Biochemist: The target is phosphinothricin acetyltransferase from Eubacteriales, and the binder is a nanobody.

Target sequence: MDRVKIRPAVAADAAALLEIYAPYVVETTVTFEYEVPGTDTFAGRIEAIAAEYPYLVCEIDGRIAAYAYGHRHMERAAYQWNAELSVYVDQGQFRRGIGRALYQAVMEILKLQNIQTVYGIVTSPNENSERLHAAMGFTKRALFPQMGYKFGRWLDVAWFEKNLGGHGEEMEPFKAIGLVDPESLTRIMEKYGGEIAKSL

Starting nanobody: EVQLVESGGGLVQPGGSLTLSCAASGFSVPDYFMAWYRQAPGKKRELVAGIYKSGSNRYDDSVKGRFTISRDNAKNSVYLQMNSLRAEDTAVYYCARIEMIVGSFDDSVWGQGTLVTVSS

Predicted complex (target, then binder):
Amino acid sequence: MDRVKIRPAVAADAAALLEIYAPYVVETTVTFEYEVPGTDTFAGRIEAIAAEYPYLVCEIDGRIAAYAYGHRHMERAAYQWNAELSVYVDQGQFRRGIGRALYQAVMEILKLQNIQTVYGIVTSPNENSERLHAAMGFTKRALFPQMGYKFGRWLDVAWFEKNLGGHGEEMEPFKAIGLVDPESLTRIMEKYGGEIAKSL
Amino acid sequence: EVQLVESGGGLVQPGGSLTLSCAASGFSVPDYFMAWYRQAPGKKRELVAGIYKSGSNRYDDSVKGRFTISRDNAKNSVYLQMNSLRAEDTAVYYCARIEMIVGSFDDSVWGQGTLVTVSS
Repeated sequence: MDRVKIRPAVAADAAALLEIYAPYVVETTVTFEYEVPGTDTFAGRIEAIAAEYPYLVCEIDGRIAAYAYGHRHMERAAYQWNAELSVYVDQGQFRRGIGRALYQAVMEILKLQNIQTVYGIVTSPNENSERLHAAMGFTKRALFPQMGYKFGRWLDVAWFEKNLGGHGEEMEPFKAIGLVDPESLTRIMEKYGGEIAKSL
Repeated sequence: EVQLVESGGGLVQPGGSLTLSCAASGFSVPDYFMAWYRQAPGKKRELVAGIYKSGSNRYDDSVKGRFTISRDNAKNSVYLQMNSLRAEDTAVYYCARIEMIVGSFDDSVWGQGTLVTVSS
């Protein structure tokens, strides 16, 4: 029997998340990072993002199977209503809907934080990632030829965009995650944990 | 069309050996993370062994030292050598092409499965 739990990540999760992340760094162009970061460096990234944004892990039977987070897209204040999404799934967990559910949980939380637009930034071509983003209501907005370099070759980058809000004329500022109603956060995490458990 | 066809399953005594084969068509095996999964009755499908694009291997702890994954790029095939087989290795074994993509939990390509039964 699989017990599924979605919860916020903590710095102590860094080693487990790196076990998921490291093959993506070493074996793929999915991340443009060249070297697997150390555990202390990765823990610091978790702390920095989680201070303001949702950083979620999915546990199955007490073992972390995947993680996802939103983060600041661009630095200047006028961009504060945008976020970039990331998700990583352990290779043994593919086809369980875990990554999709985590992505959706992150977006629902970001909506409560007044985020109006989210971006998925992916190496192109990537047919599977393009299908995923389309199925979740994203639109391909840009293609940047030769934007990255890894494994001795130049890589194109596509930006996928989804609106979460109406872009009203009077906007409340971005609300850091610590200011979001804790019961709403719990409800969202339980909703998507339940969806993963049902798709077993 | 992308396809994976497994072969080599069968009935074997404890302590015995089998070699599973996976013939791939419609894509080039070394361009992907290729893996063997298994599913025992009443259990979830689990990763057994994988071979990354680089040629590096990944094994479940339960099979380390007994199982070896390999590929033959000229034959576009992946193999699982299974030695020192135990009753708990009884399962349907699936060859899979796994997409290693951020934001992807996308459809992997799976073979039909081949049954391995370890029984005295």

Where does the nanobody sit?

Structural biologist: On a patch of helices, strands and loops that includes target residues P23 to V30, V87 to F94 and N128 to L132. Numbering runs sequentially along each chain, with no antibody scheme. All the structures and binding effects here are computed predictions rather than measurements.

Biochemist: What happens with F to I at position 33 and K to R at position 53?

Structural biologist: That design is predicted to bind far worse than the start. In CDR1, F33 rests against target Q91, while K53 in CDR2 only grazes target E27. The variant has no reliable pose, and the two effects can't be separated.

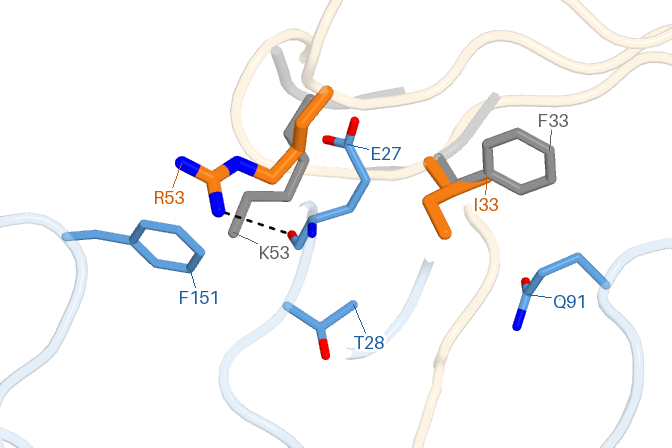
F to I at position 33 and K to R at position 53 near target Q91 and E27, with old side chains gray, new ones orange and target residues blue. These views use one predicted model apiece and draw its polar contacts as dashes; the text counts only contacts that most of the models share.

Biochemist: And F to N at position 33, with E to T at position 99?

Structural biologist: It underperforms badly in silico. Besides the ring against target Q91, it replaces a CDR3 glutamate that hydrogen-bonds to target N128. No dependable placement emerges, and either edit could be responsible.

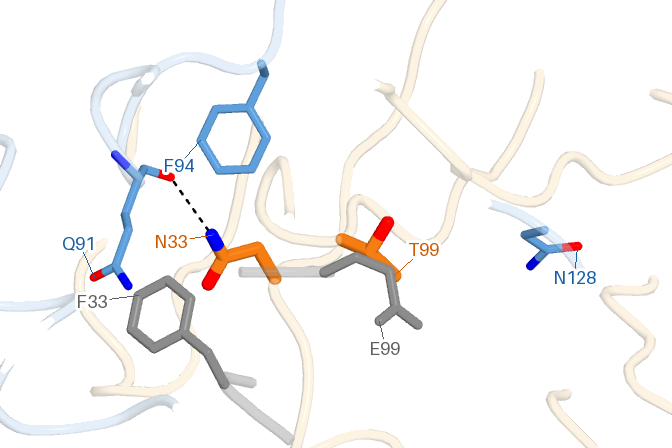
F to N at position 33 and E to T at position 99, with target Q91, F94 and N128.

Biochemist: What about D to G at position 106?

Structural biologist: Predicted binding is essentially unchanged, so the start remains the running best. This CDR3 aspartate touches target N128 and forms a salt bridge with target R131. Glycine keeps neither contact, which suggests they contribute little overall.

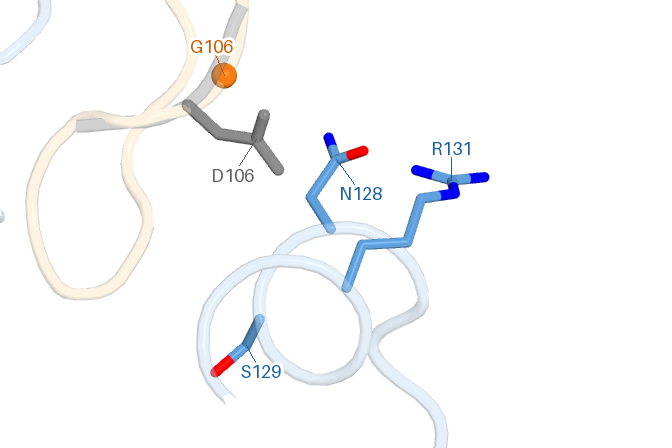
D to G at position 106, with target N128 and R131.

Biochemist: Suppose the only edit is F to Q at position 33.

Structural biologist: That is expected to hurt greatly, and the nanobody can't be placed with confidence. The phenyl ring probably gives target Q91 a broad, flat surface that a flexible, polar glutamine cannot supply.

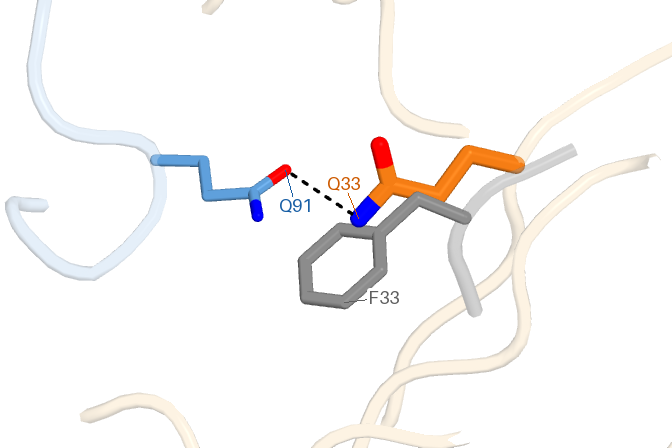
F to Q at position 33, beside target Q91.

Biochemist: How does R to N at position 58 fare?

Structural biologist: Predicted binding is sharply reduced. This CDR2 arginine pairs with the negative charge of target D90 and hydrogen-bonds to target Q91. Short, neutral asparagine probably can't do both jobs, though its pose is uncertain.

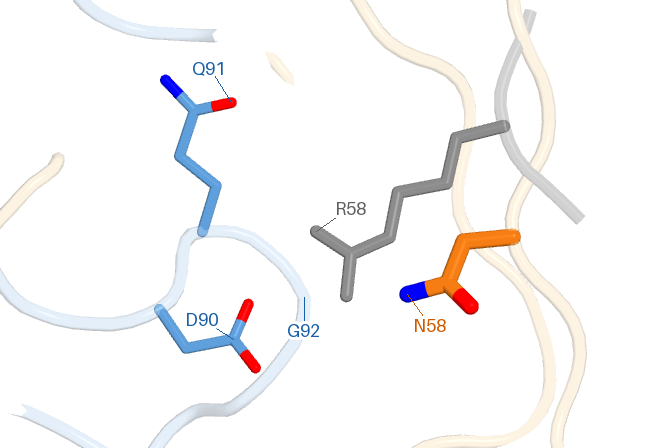
R to N at position 58, with target D90 and Q91.

Biochemist: And D to E at position 106?

Structural biologist: It performs about the same in silico and isn't kept. Glutamate retains the charge but loses the salt bridge to target R131, only brushing target N128 and L132. Again, that bridge looks dispensable.

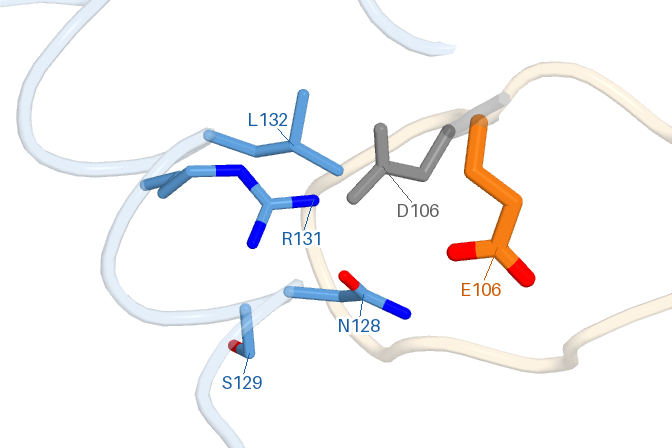
D to E at position 106, with target N128, R131 and L132.

Biochemist: What does E to M at position 99 do?

Structural biologist: The design is predicted to bind much worse. Methionine lacks the carboxylate that hydrogen-bonds to target N128 and may suit this polar spot poorly, but there is no trustworthy pose to confirm that.

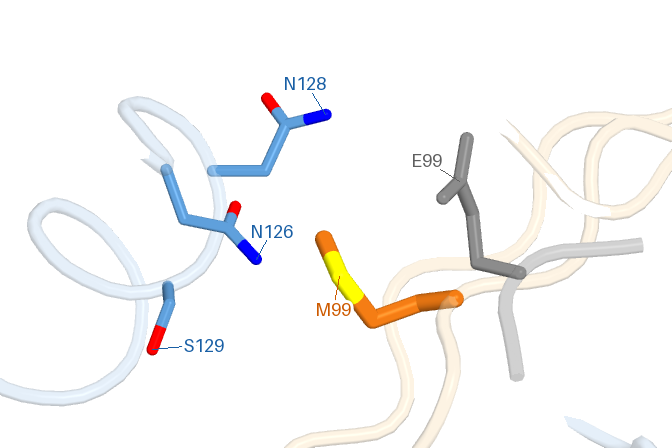
E to M at position 99, with target N126, N128 and S129.

Biochemist: How about I to E at position 101?

Structural biologist: Predicted binding is greatly improved, making this the running best. In CDR3, isoleucine lies against target V30, N128 and S129. Glutamate instead meets target T28 and T29, hydrogen-bonding to the side chain and backbone of T29, while its own backbone bonds to target N126. Satisfying those polar groups plausibly explains the gain. Its neighbours adjust too: binder V102 gains contact with target N128, binder E99 loses its bond there, and binder S104 settles against target V87 and Y88.

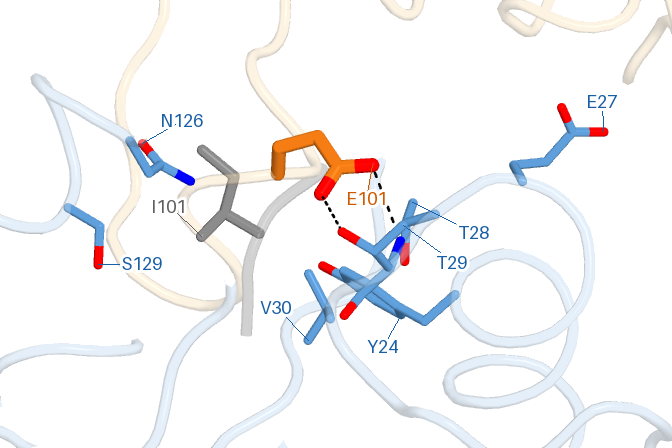
I to E at position 101, with target T28, T29, V30 and N126.

Biochemist: On that background, what about S to G at position 104?

Structural biologist: It outperforms in silico, so G104 joins E101 in the running best. Serine touches the target strand from V87 to V89 and hydrogen-bonds to the V87 backbone. Glycine bonds to V87 backbone to backbone, while binder G103 gains a backbone hydrogen bond to target Y24 and binder D107 reaches target N128. Glycine's flexibility may let CDR3 seat more comfortably.

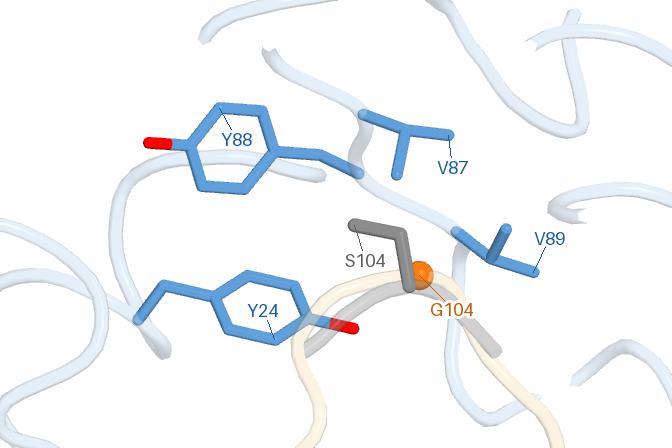
S to G at position 104, with target Y24, V87, Y88 and V89.

Biochemist: And F to D at position 33?

Structural biologist: Predicted binding falls far below the running best, with no convincing pose. Small, charged aspartate is presumably a poor substitute for the ring against target Q91.

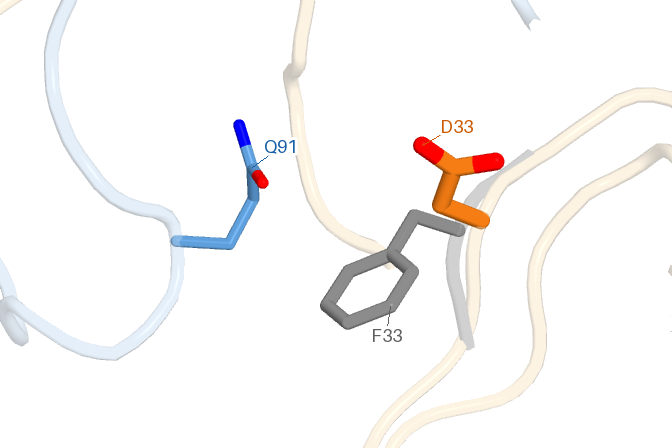
F to D at position 33 near target Q91, laid onto the earlier design's pose.

Biochemist: What about R to Y at position 58?

Structural biologist: It is expected to hurt severely. Tyrosine is large but can't form arginine's salt bridge to target D90. The pose is unresolved, but together with asparagine this suggests that the positive charge matters.

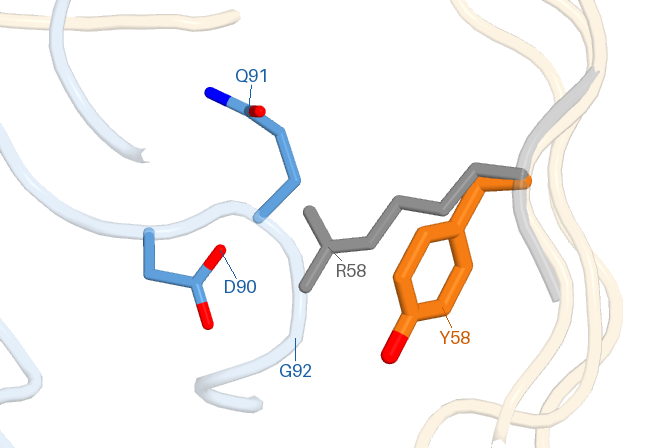
R to Y at position 58 near target D90 and Q91, laid onto the earlier design's pose.

Biochemist: How does S to N at position 54 compare?

Structural biologist: It underperforms by a wide margin in silico. This CDR2 serine hydrogen-bonds to target E27 through both backbone and hydroxyl. The larger amide may not fit that arrangement, although its placement is unclear.

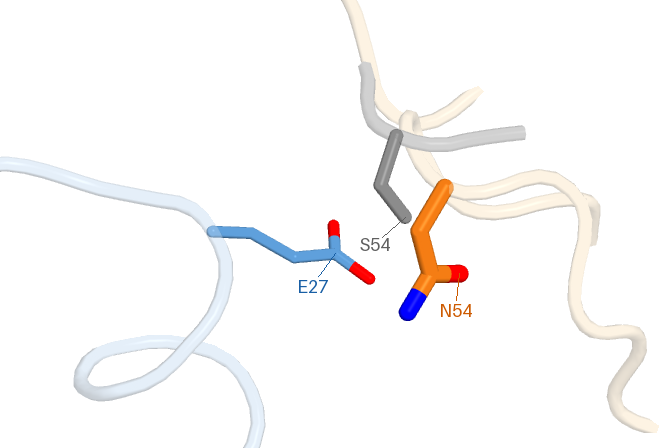
S to N at position 54, beside target E27.

Biochemist: And S to D at position 56?

Structural biologist: That design is predicted to bind far worse and has no settled pose. This CDR2 serine hardly reaches target E27, so lost contacts don't explain it. Repulsion between the new aspartate and E27 is one possibility.

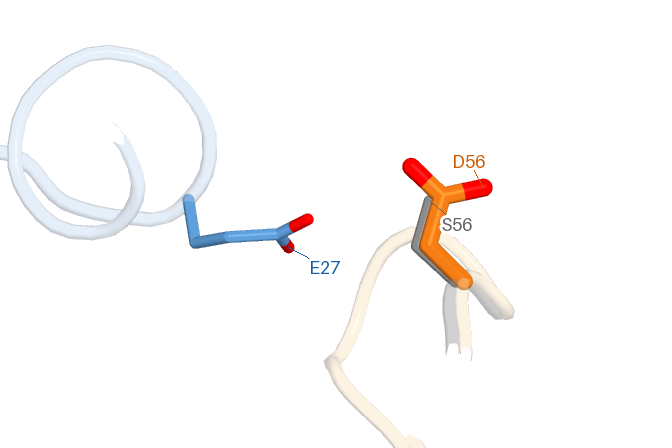
S to D at position 56 near target E27, laid onto the earlier design's pose.

Biochemist: What happens with M to I at position 100?

Structural biologist: Predicted binding is greatly reduced. This CDR3 methionine spans target P23, Y24, T28 and Q91. Isoleucine keeps only T28 and Q91, probably because it is shorter and branched. Hydrogen bonds shift elsewhere too: binder Y37 moves from target Q91 to G92, and binder G104 from target V87 to G99.

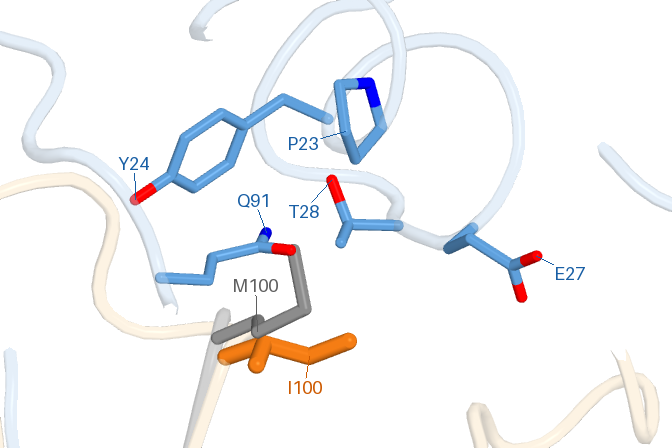
M to I at position 100, with target P23, Y24, T28 and Q91.

Biochemist: And M to E at position 100?

Structural biologist: It underperforms heavily in silico. No reliable pose emerges, but glutamate would bring a charge to where methionine nestles against the rings of target P23 and Y24, which is likely costly.

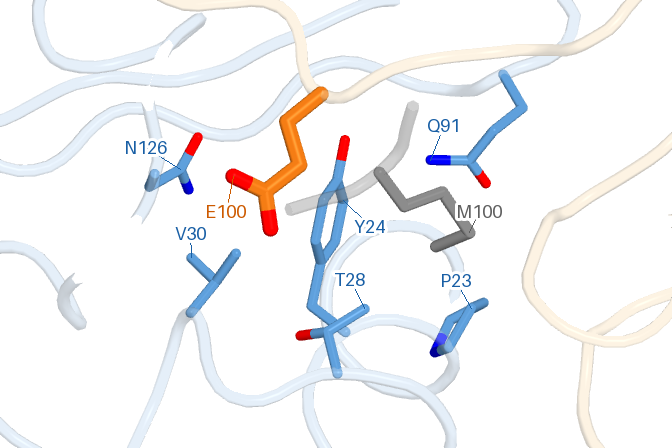
M to E at position 100 near target P23, Y24, T28 and Q91, laid onto the earlier design's pose.

Biochemist: What about E to D at position 99, with G to P at position 103?

Structural biologist: The pair is expected to help, and both enter the running best. Binder E99 only skims target N128 by now, whereas aspartate hydrogen-bonds to it. Proline trades glycine's backbone bond to target Y24 for packing against target Y24, V30 and V87, a hydrophobic patch that should suit its ring. The backbone bonds from binder E101 to target N126 and binder G104 to target V87 are lost. Neither edit can be credited alone.

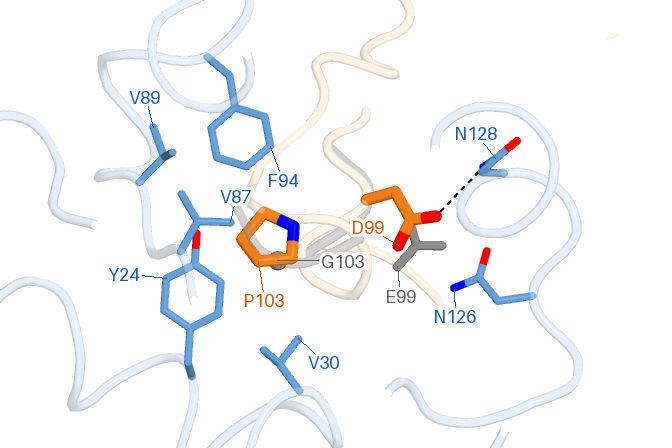
E to D at position 99 and G to P at position 103, with target Y24, V30, V87 and N128.

Biochemist: And P to S at position 30?

Structural biologist: Predicted binding is about the same, so the running best stands. Neither residue at this CDR1 position makes lasting contact with the target, which probably explains the indifference.

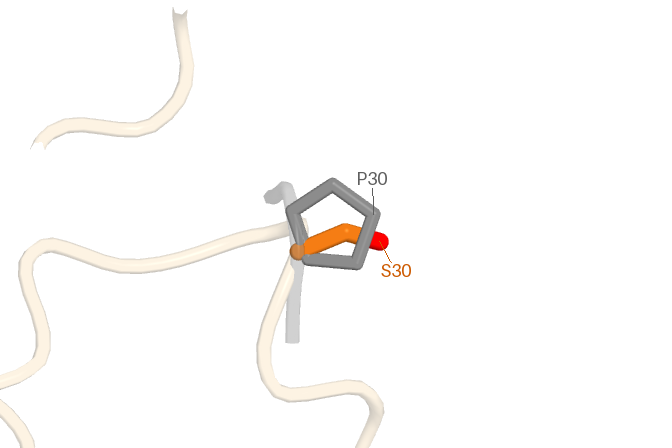
P to S at position 30, with no target residue close enough to draw.

Biochemist: Which design is best overall?

Structural biologist: The one combining E to D at position 99, I to E at position 101, G to P at position 103 and S to G at position 104. It is predicted to bind far better than the start, with a confidently modelled interface.

Its sequence is: EVQLVESGGGLVQPGGSLTLSCAASGFSVPDYFMAWYRQAPGKKRELVAGIYKSGSNRYDDSVKGRFTISRDNAKNSVYLQMNSLRAEDTAVYYCARIDMEVPGFDDSVWGQGTLVTVSS

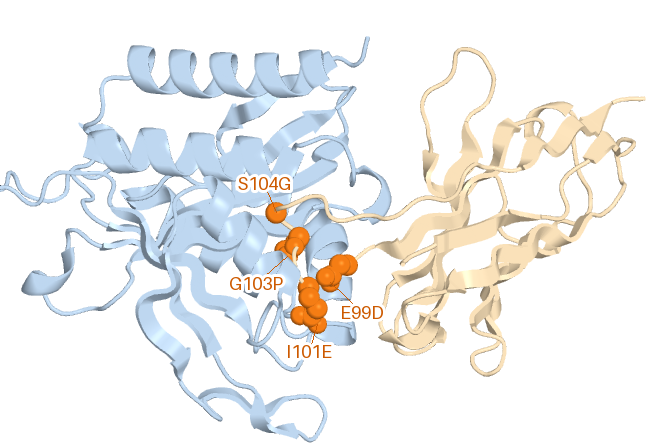
The whole final complex, with the target pale blue, the binder pale orange and side chains that differ from the start as orange spheres.

Biochemist: So what does this target want from a binder?

Structural biologist: The predictions favor an aromatic ring at binder position 33 against target Q91, a small hydroxyl at 54 for target E27, and a long, positive side chain at 58 for target D90. In CDR3, they favor unbranched, hydrophobic methionine at 100, glutamate at 101 to hydrogen-bond with target T29, and glycine at 104, plus aspartate at 99 and proline at 103 as a pair. The framework also makes contacts, including binder K44 with target D2 and D61, but no edit tests their worth.

Binder positions 30 and 106 appear tolerant. The predictions argue against losing the ring at 33 or the charge at 58, and against asparagine at 54, aspartate at 56, methionine at 99, and a branched or acidic side chain at 100.